# Editing a minibinder against a Nocardiopsis nucleotidyltransferase family protein

The starting design is a 75-residue minibinder whose two helices lie against a helical face of its target, a nucleotidyltransferase family protein from Nocardiopsis. All structures and binding effects described here are inferred by computation, not observed.

Target sequence: MTEQITIHQHPLFIALEELDLPQQDFIIAGSGPLLAHGIRDNITDLDIVARGPAWELVQTMGPVQPAPWEDVTRVLLLGSRLEILNGWFPSMWDVDEFIDNREIRHGLPFAPLDRVLRWKSRLGRAKDLADIDAALQYFTAAALPPSV

Starting binder: MSIIARLFRITFFIEFIILRRLAKANGNGDEHDEDHDYGDRAYESDDEDEAIMELLDEALEELVELAEEAMRRRR

Co-folded model of the target and the binder:
């Protein structure tokens, strides 16, 4: 029987944990929650939203540069594969409210799935819509008895 | 109406919207090979699109609530 690789064995999550950020001050966004639930098999980038002491620490690790939203900045690590921002869809959520609504999974703070699906629906690219479709299949399969 | 029935109804609604939007996205030839989830590609929508997006927001929240409740009842 092949064991599934745990999230803690994923190189991006190993890198995140090595940053040693205070857990109450960041949240894993982007497609990370989909990986944690098993809706996605892999991710090639990891997006983190940080505040306060976590954001201050991240600023010592690389250059602060603009993010796509006005008044949001970011630090890119691991050749842009690890992205840490001080905001996330600010027209939808205040950053403190966003991080406070975190759900602990595998010992890490993740954005709730309903929020992930909502920002992906706003993005609306084919890959984002495919992620929503995969989540729908995951939920319906989990709610029904196994079929043959 | 049962939780399972409500789950399938809301799933059908969401799928209908998603499939319509996928057809529009592919027909525009607007393909990006980015993995980051943020919106330098997000367009401002008109009033009709905004109403649809608000309905979709509510449906996605209800989907997750119904799905989690259904999974609890099966255990």
């Amino acid at each position: 029987m092949t064991e599934q690789i745990t999230i803690h064995q994923h190189p991006l999550f190993i890198a995140l944990e090595e940053l040693d950020l205070p857990q109450q001050d960041f949240i894993i966004a982007g497609s990370g929650p989909l990986l944690a639930h098993g809706i996605r098999d892999n991710i090639t980038d990891l997006d983190i939203v940080a505040r306060g002491p976590a954001w201050e620490l991240v600023q010592t690790m690389g250059p602060v540069q603009p993010a796509p939203w006005e008044d949001v900045t970011r630090v890119l690590l691991l050749g842009s594969r690890l992205e840490i921002l001080n905001g996330w869809f600010p027209s939808m959520w205040d950053v403190d409210e966003f991080i406070d609504n975190r759900e602990i999974r595998h010992g890490l703070p993740f954005a709730p799935l309903d929020r992930v699906l909502r920002w992906k629906s706003r993005l609306g690219r084919a890959k984002d819509l495919a992620d929503i479709d995969a989540a729908l299949q995951y939920f319906t399969a989990a709610a029904l008895p196994p079929s043959v | 109406m049962s939780i399972i029935a409500r789950l399938f109804r809301i799933t059908f609604f969401i799928e209908f919207i998603i499939l319509r939007r996928l057809a529009k996205a592919n027909g525009n030839g607007d393909e990006h090979d980015e993995d980051h989830d943020y919106g330098d590609r997000a367009y401002e929508s008109d009033d009709e699109d905004e109403a649809i997006m608000e309905l979709l927001d509510e449906a996605l929240e209800e989907l997750v609530e119904l799905a989690e409740e259904a999974m609890r009842r099966r255990r």

The binder's first helix lays F8, T11, I14, I18 and L22 along the target from L144 to A126. The second sets L60, L63, V64, A67 and M71 against a patch that includes target L117 and F139, while binder D57 and E61 form salt bridges with target arginines. In the connecting loop, binder H36, D37 and Y38 reach toward the target's strands and loops. Each round edits the working design, meaning the best so far, and is judged against it.

## Round 1: E15W, R21L and E61K

Is this variant worth pursuing? No, it is predicted to bind worse. Binder W15 replaces a like-charge pairing with target D133 by a hydrogen bond and still touches L136. However, binder L21 loses the arginine's hold on target S121 and L129, and K61 gives up the salt bridge to target R118. The losses may outweigh the gain, though the edits cannot be judged separately.

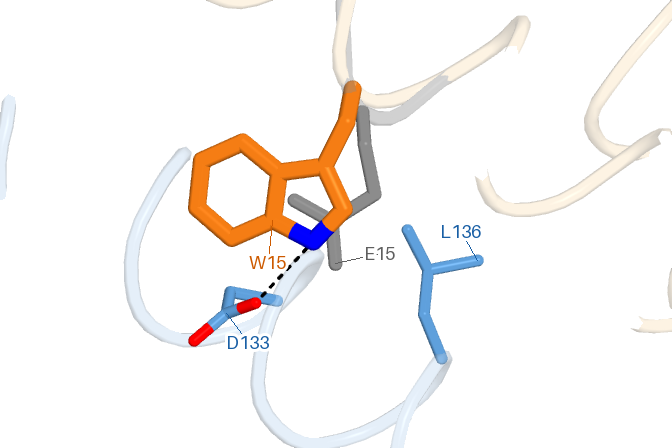
Binder E15W near target D133 and L136, with the old side chain gray, the new one orange and target residues blue. Here and below, any dashes link polar atoms that lie close in one sampled model; the discussion ignores those that don't recur across predictions.

## Round 2: I14V, L22I and L56P

Are these edits a good idea or a bad one? A bad one: predicted binding drops sharply, and no reliable pose emerges. Before the edits, binder I14 rests on target L136, L22 on A126 and L129, and L56 only grazes S121. Proline disrupts helices, so P56 in the second helix is a plausible but unproven cause.

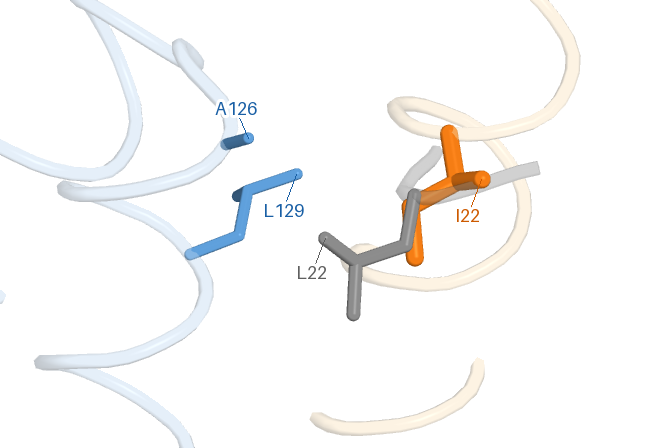
Binder L22I with target A126 and L129.

## Round 3: A25Y

Where does this variant stand against the working design? Behind it in predicted binding. Binder A25, in the first helix, brushes target G124 and A126, while tyrosine finds no lasting contact. The bridge from binder E61 to target R118 also disappears, as does binder M71's packing on target F139. The bulky ring may unsettle the fit.

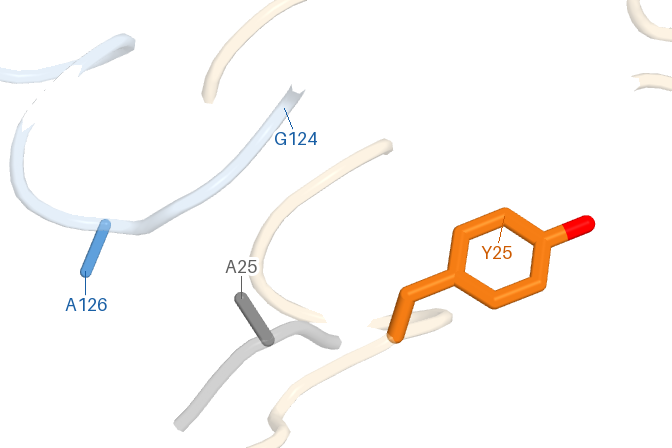
Binder A25Y with target G124 and A126.

## Round 4: L56I

Does predicted binding go down after this edit? Yes, it does. Either side chain merely grazes target S121. The binder's loop gains contacts, but its helical residues I18, E61 and M71 lose packing on target L129, R118 and F139, respectively. Isoleucine branches close to the backbone and may sit less comfortably in the second helix.

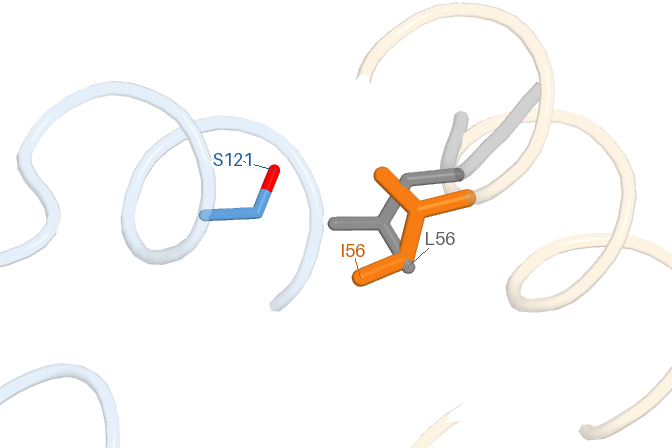
Binder L56I beside target S121.

## Round 5: F8N, Y38R and E50I

Is this combination worth pursuing? No, its modelled binding is weaker. Binder N8 loses the phenylalanine's packing on target T140 and L144. In the loop, binder R38 loses the tyrosine's contacts, including hydrogen bonds to target R74 and E83, and neighbouring H36 lets go of target E83. Binder position 50 has no lasting contact either way. Either aromatic loss could contribute.

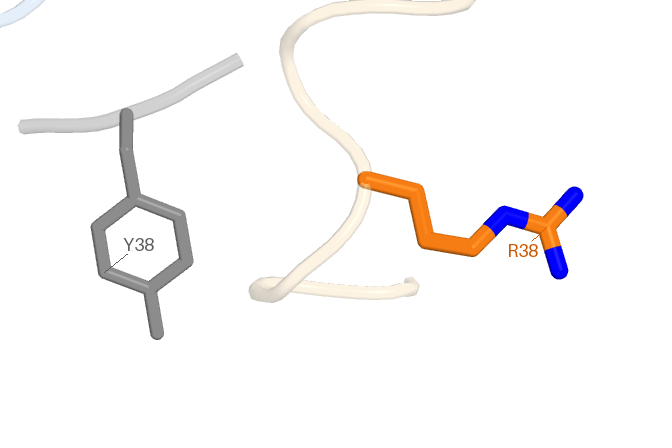
Binder Y38R, with the old binder laid onto the new pose and no target residue near enough to draw.

## Round 6: L22E, E34Q and A70G

Good idea or bad idea? Bad, since expected affinity falls. Binder E22 keeps target L129 but loses A126, and G70 retains only a glancing touch on target A143. In the loop, binder Q34 gains a backbone hydrogen bond to target K127. A charge at a hydrophobic site and a flexible glycine in a helix are both possible costs.

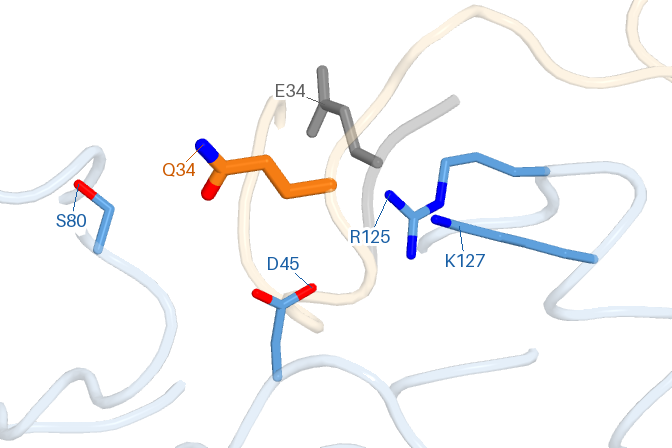
Binder E34Q with target D45, S80, R125 and K127.

## Round 7: G29R

How does this variant compare with the working design? It comes out ahead in predicted binding. Neither residue at this loop position holds a steady target contact, and some second-helix packing is lost, so the contacts do not explain the gain. Arginine may restrict the loop or offset its many acidic residues. G29R is carried forward.

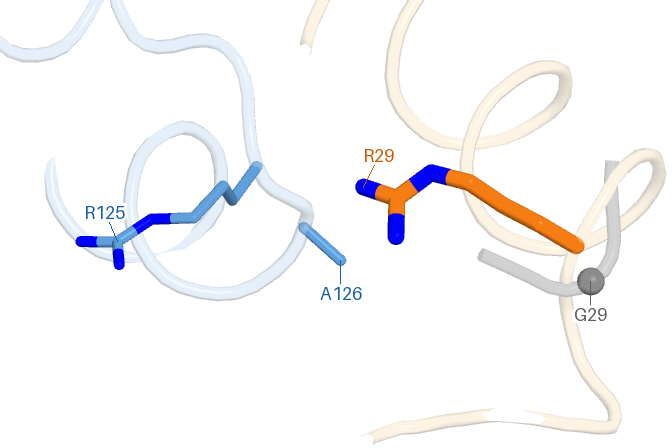
Binder G29R with target R125 and A126.

## Round 8: M53I, E61Y and R74Y

Does binding fall with these edits? Yes, the prediction is a large drop. All lie in the binder's second helix. Binder I53 keeps target R122 but loses S121. Binder Y61 removes a like-charge pairing with target D114 yet hardly touches it, and binder Y74 packs on target P145 where arginine only skimmed A143. The cost cannot be assigned to one edit.

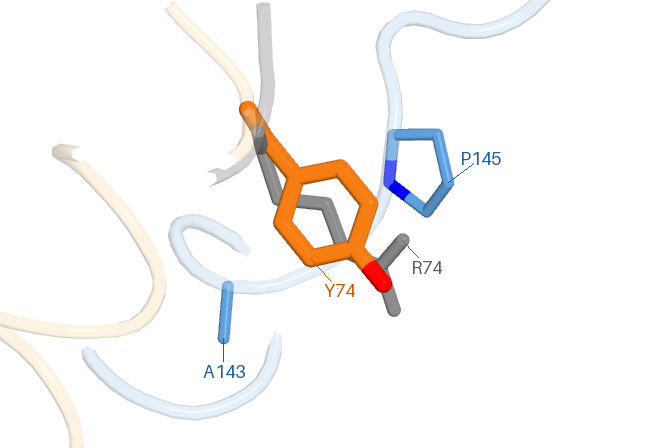
Binder R74Y with target A143 and P145.

## Round 9: D37R

Is this edit worth pursuing? Yes, it is predicted to bind better. In the working design, binder D37 no longer has a steady target contact. Arginine reaches from the loop to pack against target D45 and E83, forming a salt bridge with D45. A long, positive side chain appears to suit this acidic patch. D37R joins G29R in the working design.

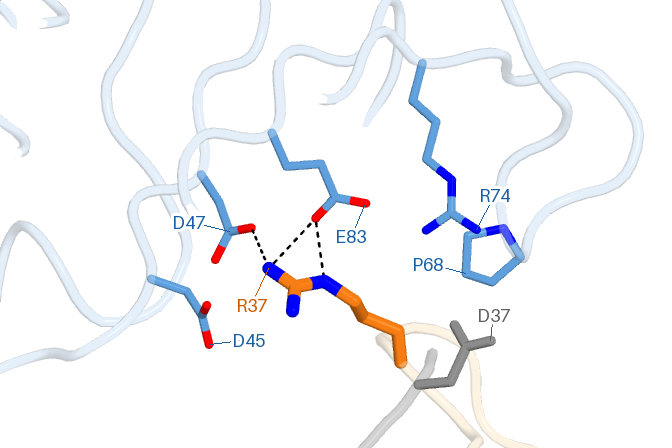
Binder D37R with target D45, D47, P68, R74 and E83.

## Round 10: D57A

Is this a good idea for binding? No, computed affinity falls steeply. Binder D57, in the second helix, forms salt bridges with target R118 and R122, whereas alanine only packs against R118. Binder R21 also loses its hydrogen bond to the backbone of target S121. The negative charge probably anchors the helix at these arginines.

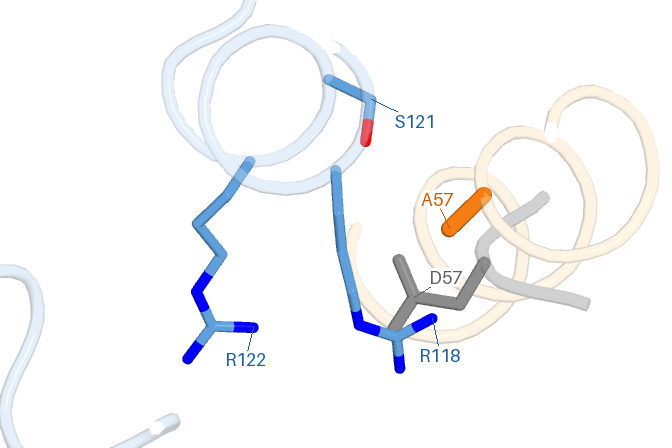
Binder D57A with target R118, S121 and R122.

## Round 11: D40L

Where does this edit leave the design? Far behind the working design in predicted binding. Binder D40, in the loop, barely reaches target L123, and leucine barely reaches P68. Binder Y38 even gains contacts with target P68 and E83. These changes do not account for the drop, although the aspartate may help shape the loop.

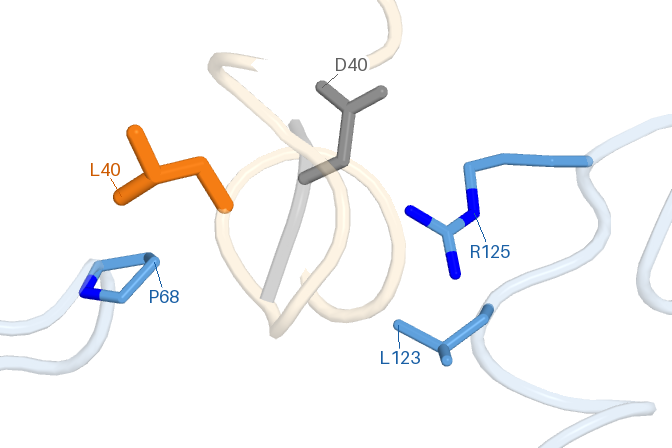
Binder D40L with target P68, L123 and R125.

## Round 12: M53E

Does this edit lower predicted binding? Yes, by a wide margin. Binder M53 packs on target S121 and R122. Glutamate adds a salt bridge to R122 but loses the packing on S121, and binder R21 loses a hydrogen bond to that serine. The new charge pair apparently cannot replace methionine's fit.

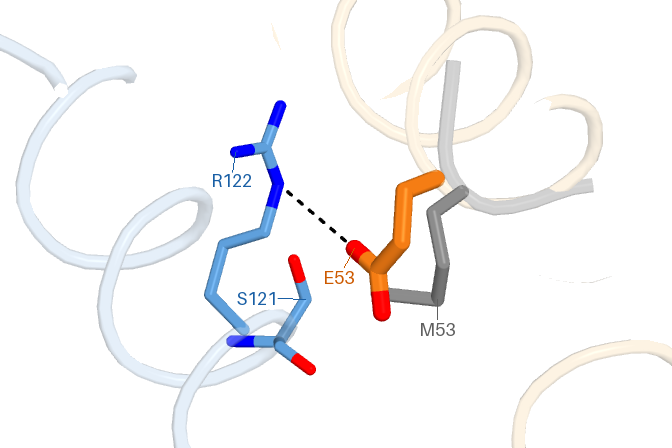
Binder M53E with target S121 and R122.

## Round 13: Y38L

Is this variant worth pursuing? Not for binding, which is predicted to stay about the same. Binder Y38 now packs on target D47, W88 and L123, while leucine only brushes R125. The ring's contacts seem to contribute little in this arrangement of the loop. The working design keeps tyrosine after this round.

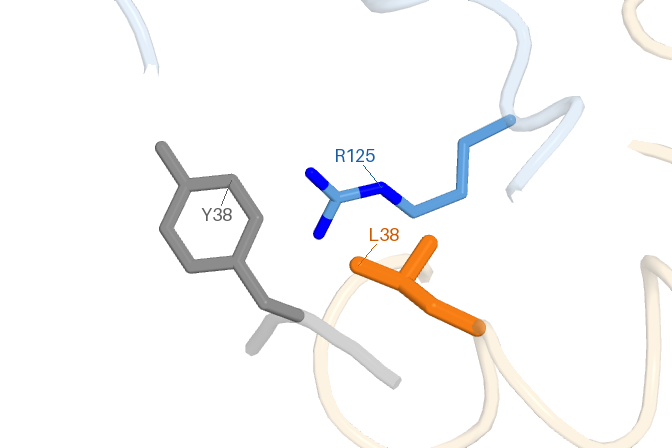
Binder Y38L near target R125, with the old binder laid onto the new pose.

## Round 14: L22H

Would this edit be a good idea or a bad one? A bad one, with a large fall in expected affinity. Like glutamate earlier, binder H22 keeps target L129 but loses A126. Binder R21 also loses a hydrogen bond to target S121, and M71 its packing on target F139. Leucine's shape and nonpolar character probably suit this site better.

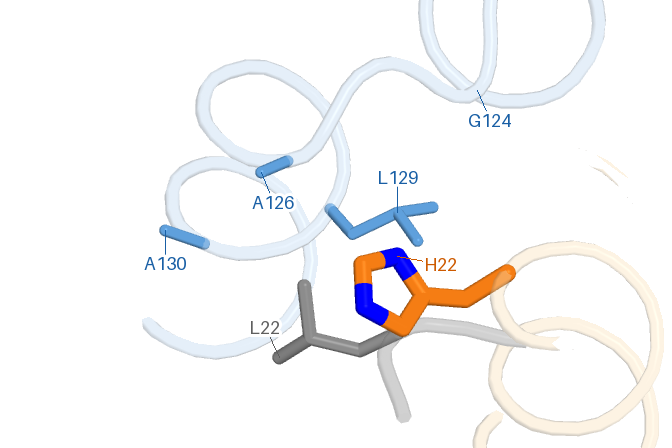
Binder L22H with target G124, A126, L129 and A130.

## Round 15: M53D

Where does this variant stand? Far behind the working design in modelled binding. Binder D53 bridges to target R122 but loses methionine's packing on S121, while binder R21 loses a hydrogen bond to S121 and its packing on L129. Isoleucine, glutamate and aspartate have all appeared here in much weaker predicted binders, suggesting a need for methionine's long, flexible, uncharged chain.

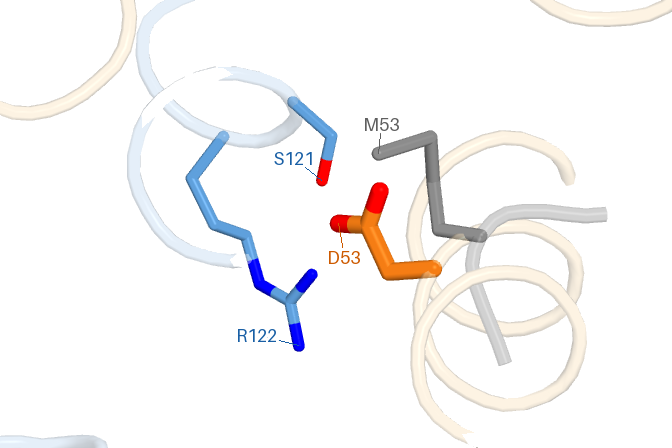
Binder M53D with target S121 and R122.

## Round 16: T11A, Y38L and A70V

Does predicted binding go down with these edits? No, it goes up. Binder A11 only skims target L136 and T140, where threonine packed, and L38 keeps just D47 of the tyrosine's target partners. Binder V70 turns a glancing touch on target A143 into packing. Y38L alone changed little, so the helix edits may be responsible, but neither is isolated. All three are carried forward.

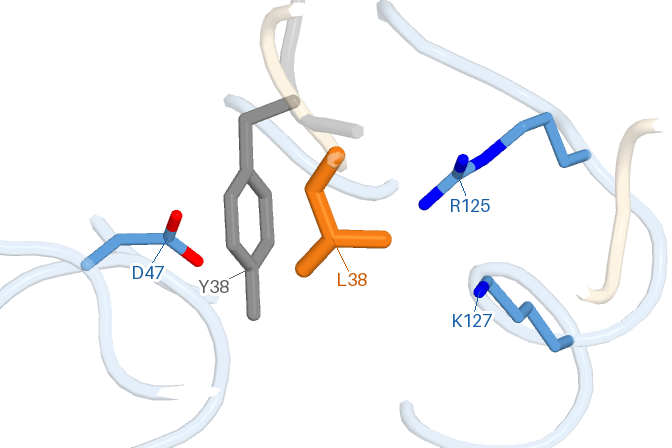
Binder Y38L with target D47, R125 and K127, with the old binder laid onto the new pose.

## Round 17: L7F

Is this edit worth pursuing? Not for binding, as the prediction hardly moves. Binder L7, in the first helix, grazes target F139 and A143, while phenylalanine packs on both and on T140. Added contact need not bring added predicted affinity, and leucine stays.

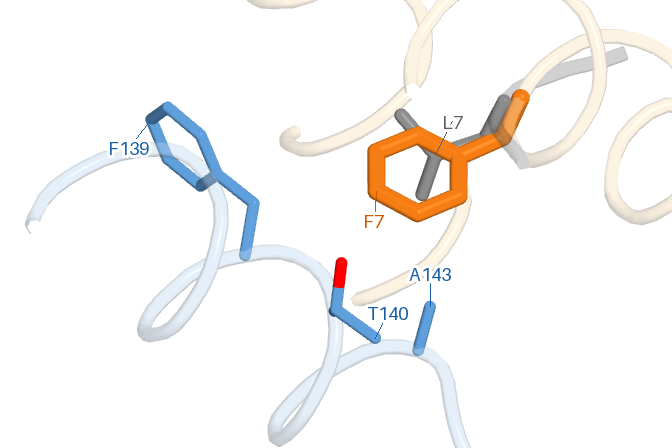
Binder L7F with target F139, T140 and A143.

## Round 18: R41S

Good idea or bad idea? Neither, really, since computed binding holds steady. Neither arginine nor serine at this position in the binder's loop makes a lasting target contact, which fits the lack of effect. The edit is not kept.

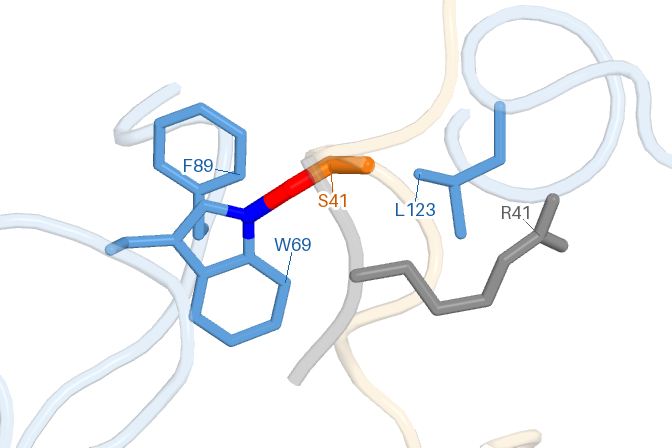
Binder R41S with target W69, F89 and L123, with the old binder laid onto the new pose.

## Round 19: M71V

How does this variant stand against the working design? About level in predicted binding. Binder M71, late in the second helix, packs on target F139, and the shorter valine loses that contact. It seems dispensable, perhaps because binder L63 and A67 also cover F139 in the working design. Methionine stays.

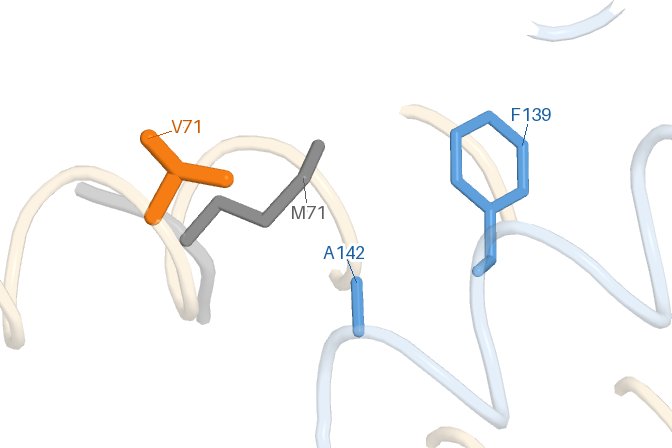
Binder M71V with target F139 and A142.

## The final design

The best design overall is the one from round 16, carrying T11A, G29R, D37R, Y38L and A70V. It is predicted to bind far better than the start, with a confidently modelled interface.

Final binder: MSIIARLFRIAFFIEFIILRRLAKANGNRDEHDEDHRLGDRAYESDDEDEAIMELLDEALEELVELAEEVMRRRR

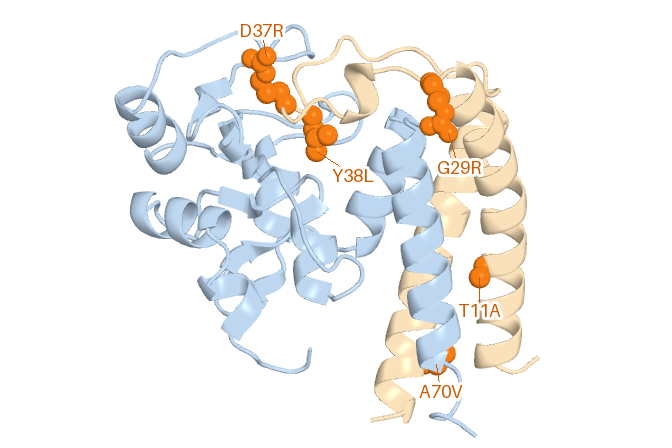
The final complex, with the target pale blue, the binder pale orange and side chains that differ from the start shown as orange spheres.

## What this target wants from a binder

The predictions favor a nonpolar surface across both binder helices. On the first, F8, I14, I18 and L22 cover the target from L144 to A126. On the second, L60, L63, V64, A67 and V70 meet a surface that includes target L113, L117, F139 and A143. Many of these positions are never edited alone, so their importance is inferred from the structure.

The clearest preferences are for leucine at binder position 22, methionine at 53 and aspartate at 57, the last two facing target R122. Binder R21 hydrogen-bonds to target S121, an interaction that several weaker predicted binders disturb, and binder E50 and E61 form salt bridges with target R122 and R118.

In the binder's loop, the predictions favor arginine at 29 and 37, although neither holds a steady target contact in the final model. They also favor keeping D40, which there pairs with target R74. Binder positions 7, 38, 41 and 71 tolerate the single edits tried.

The predictions argue against an acid at binder position 53, even when it makes a salt bridge, and against losing the charge at 57 or 40. They also disfavor polar side chains at 22, a bulky ring at 25, and isoleucine, or probably proline, at 56.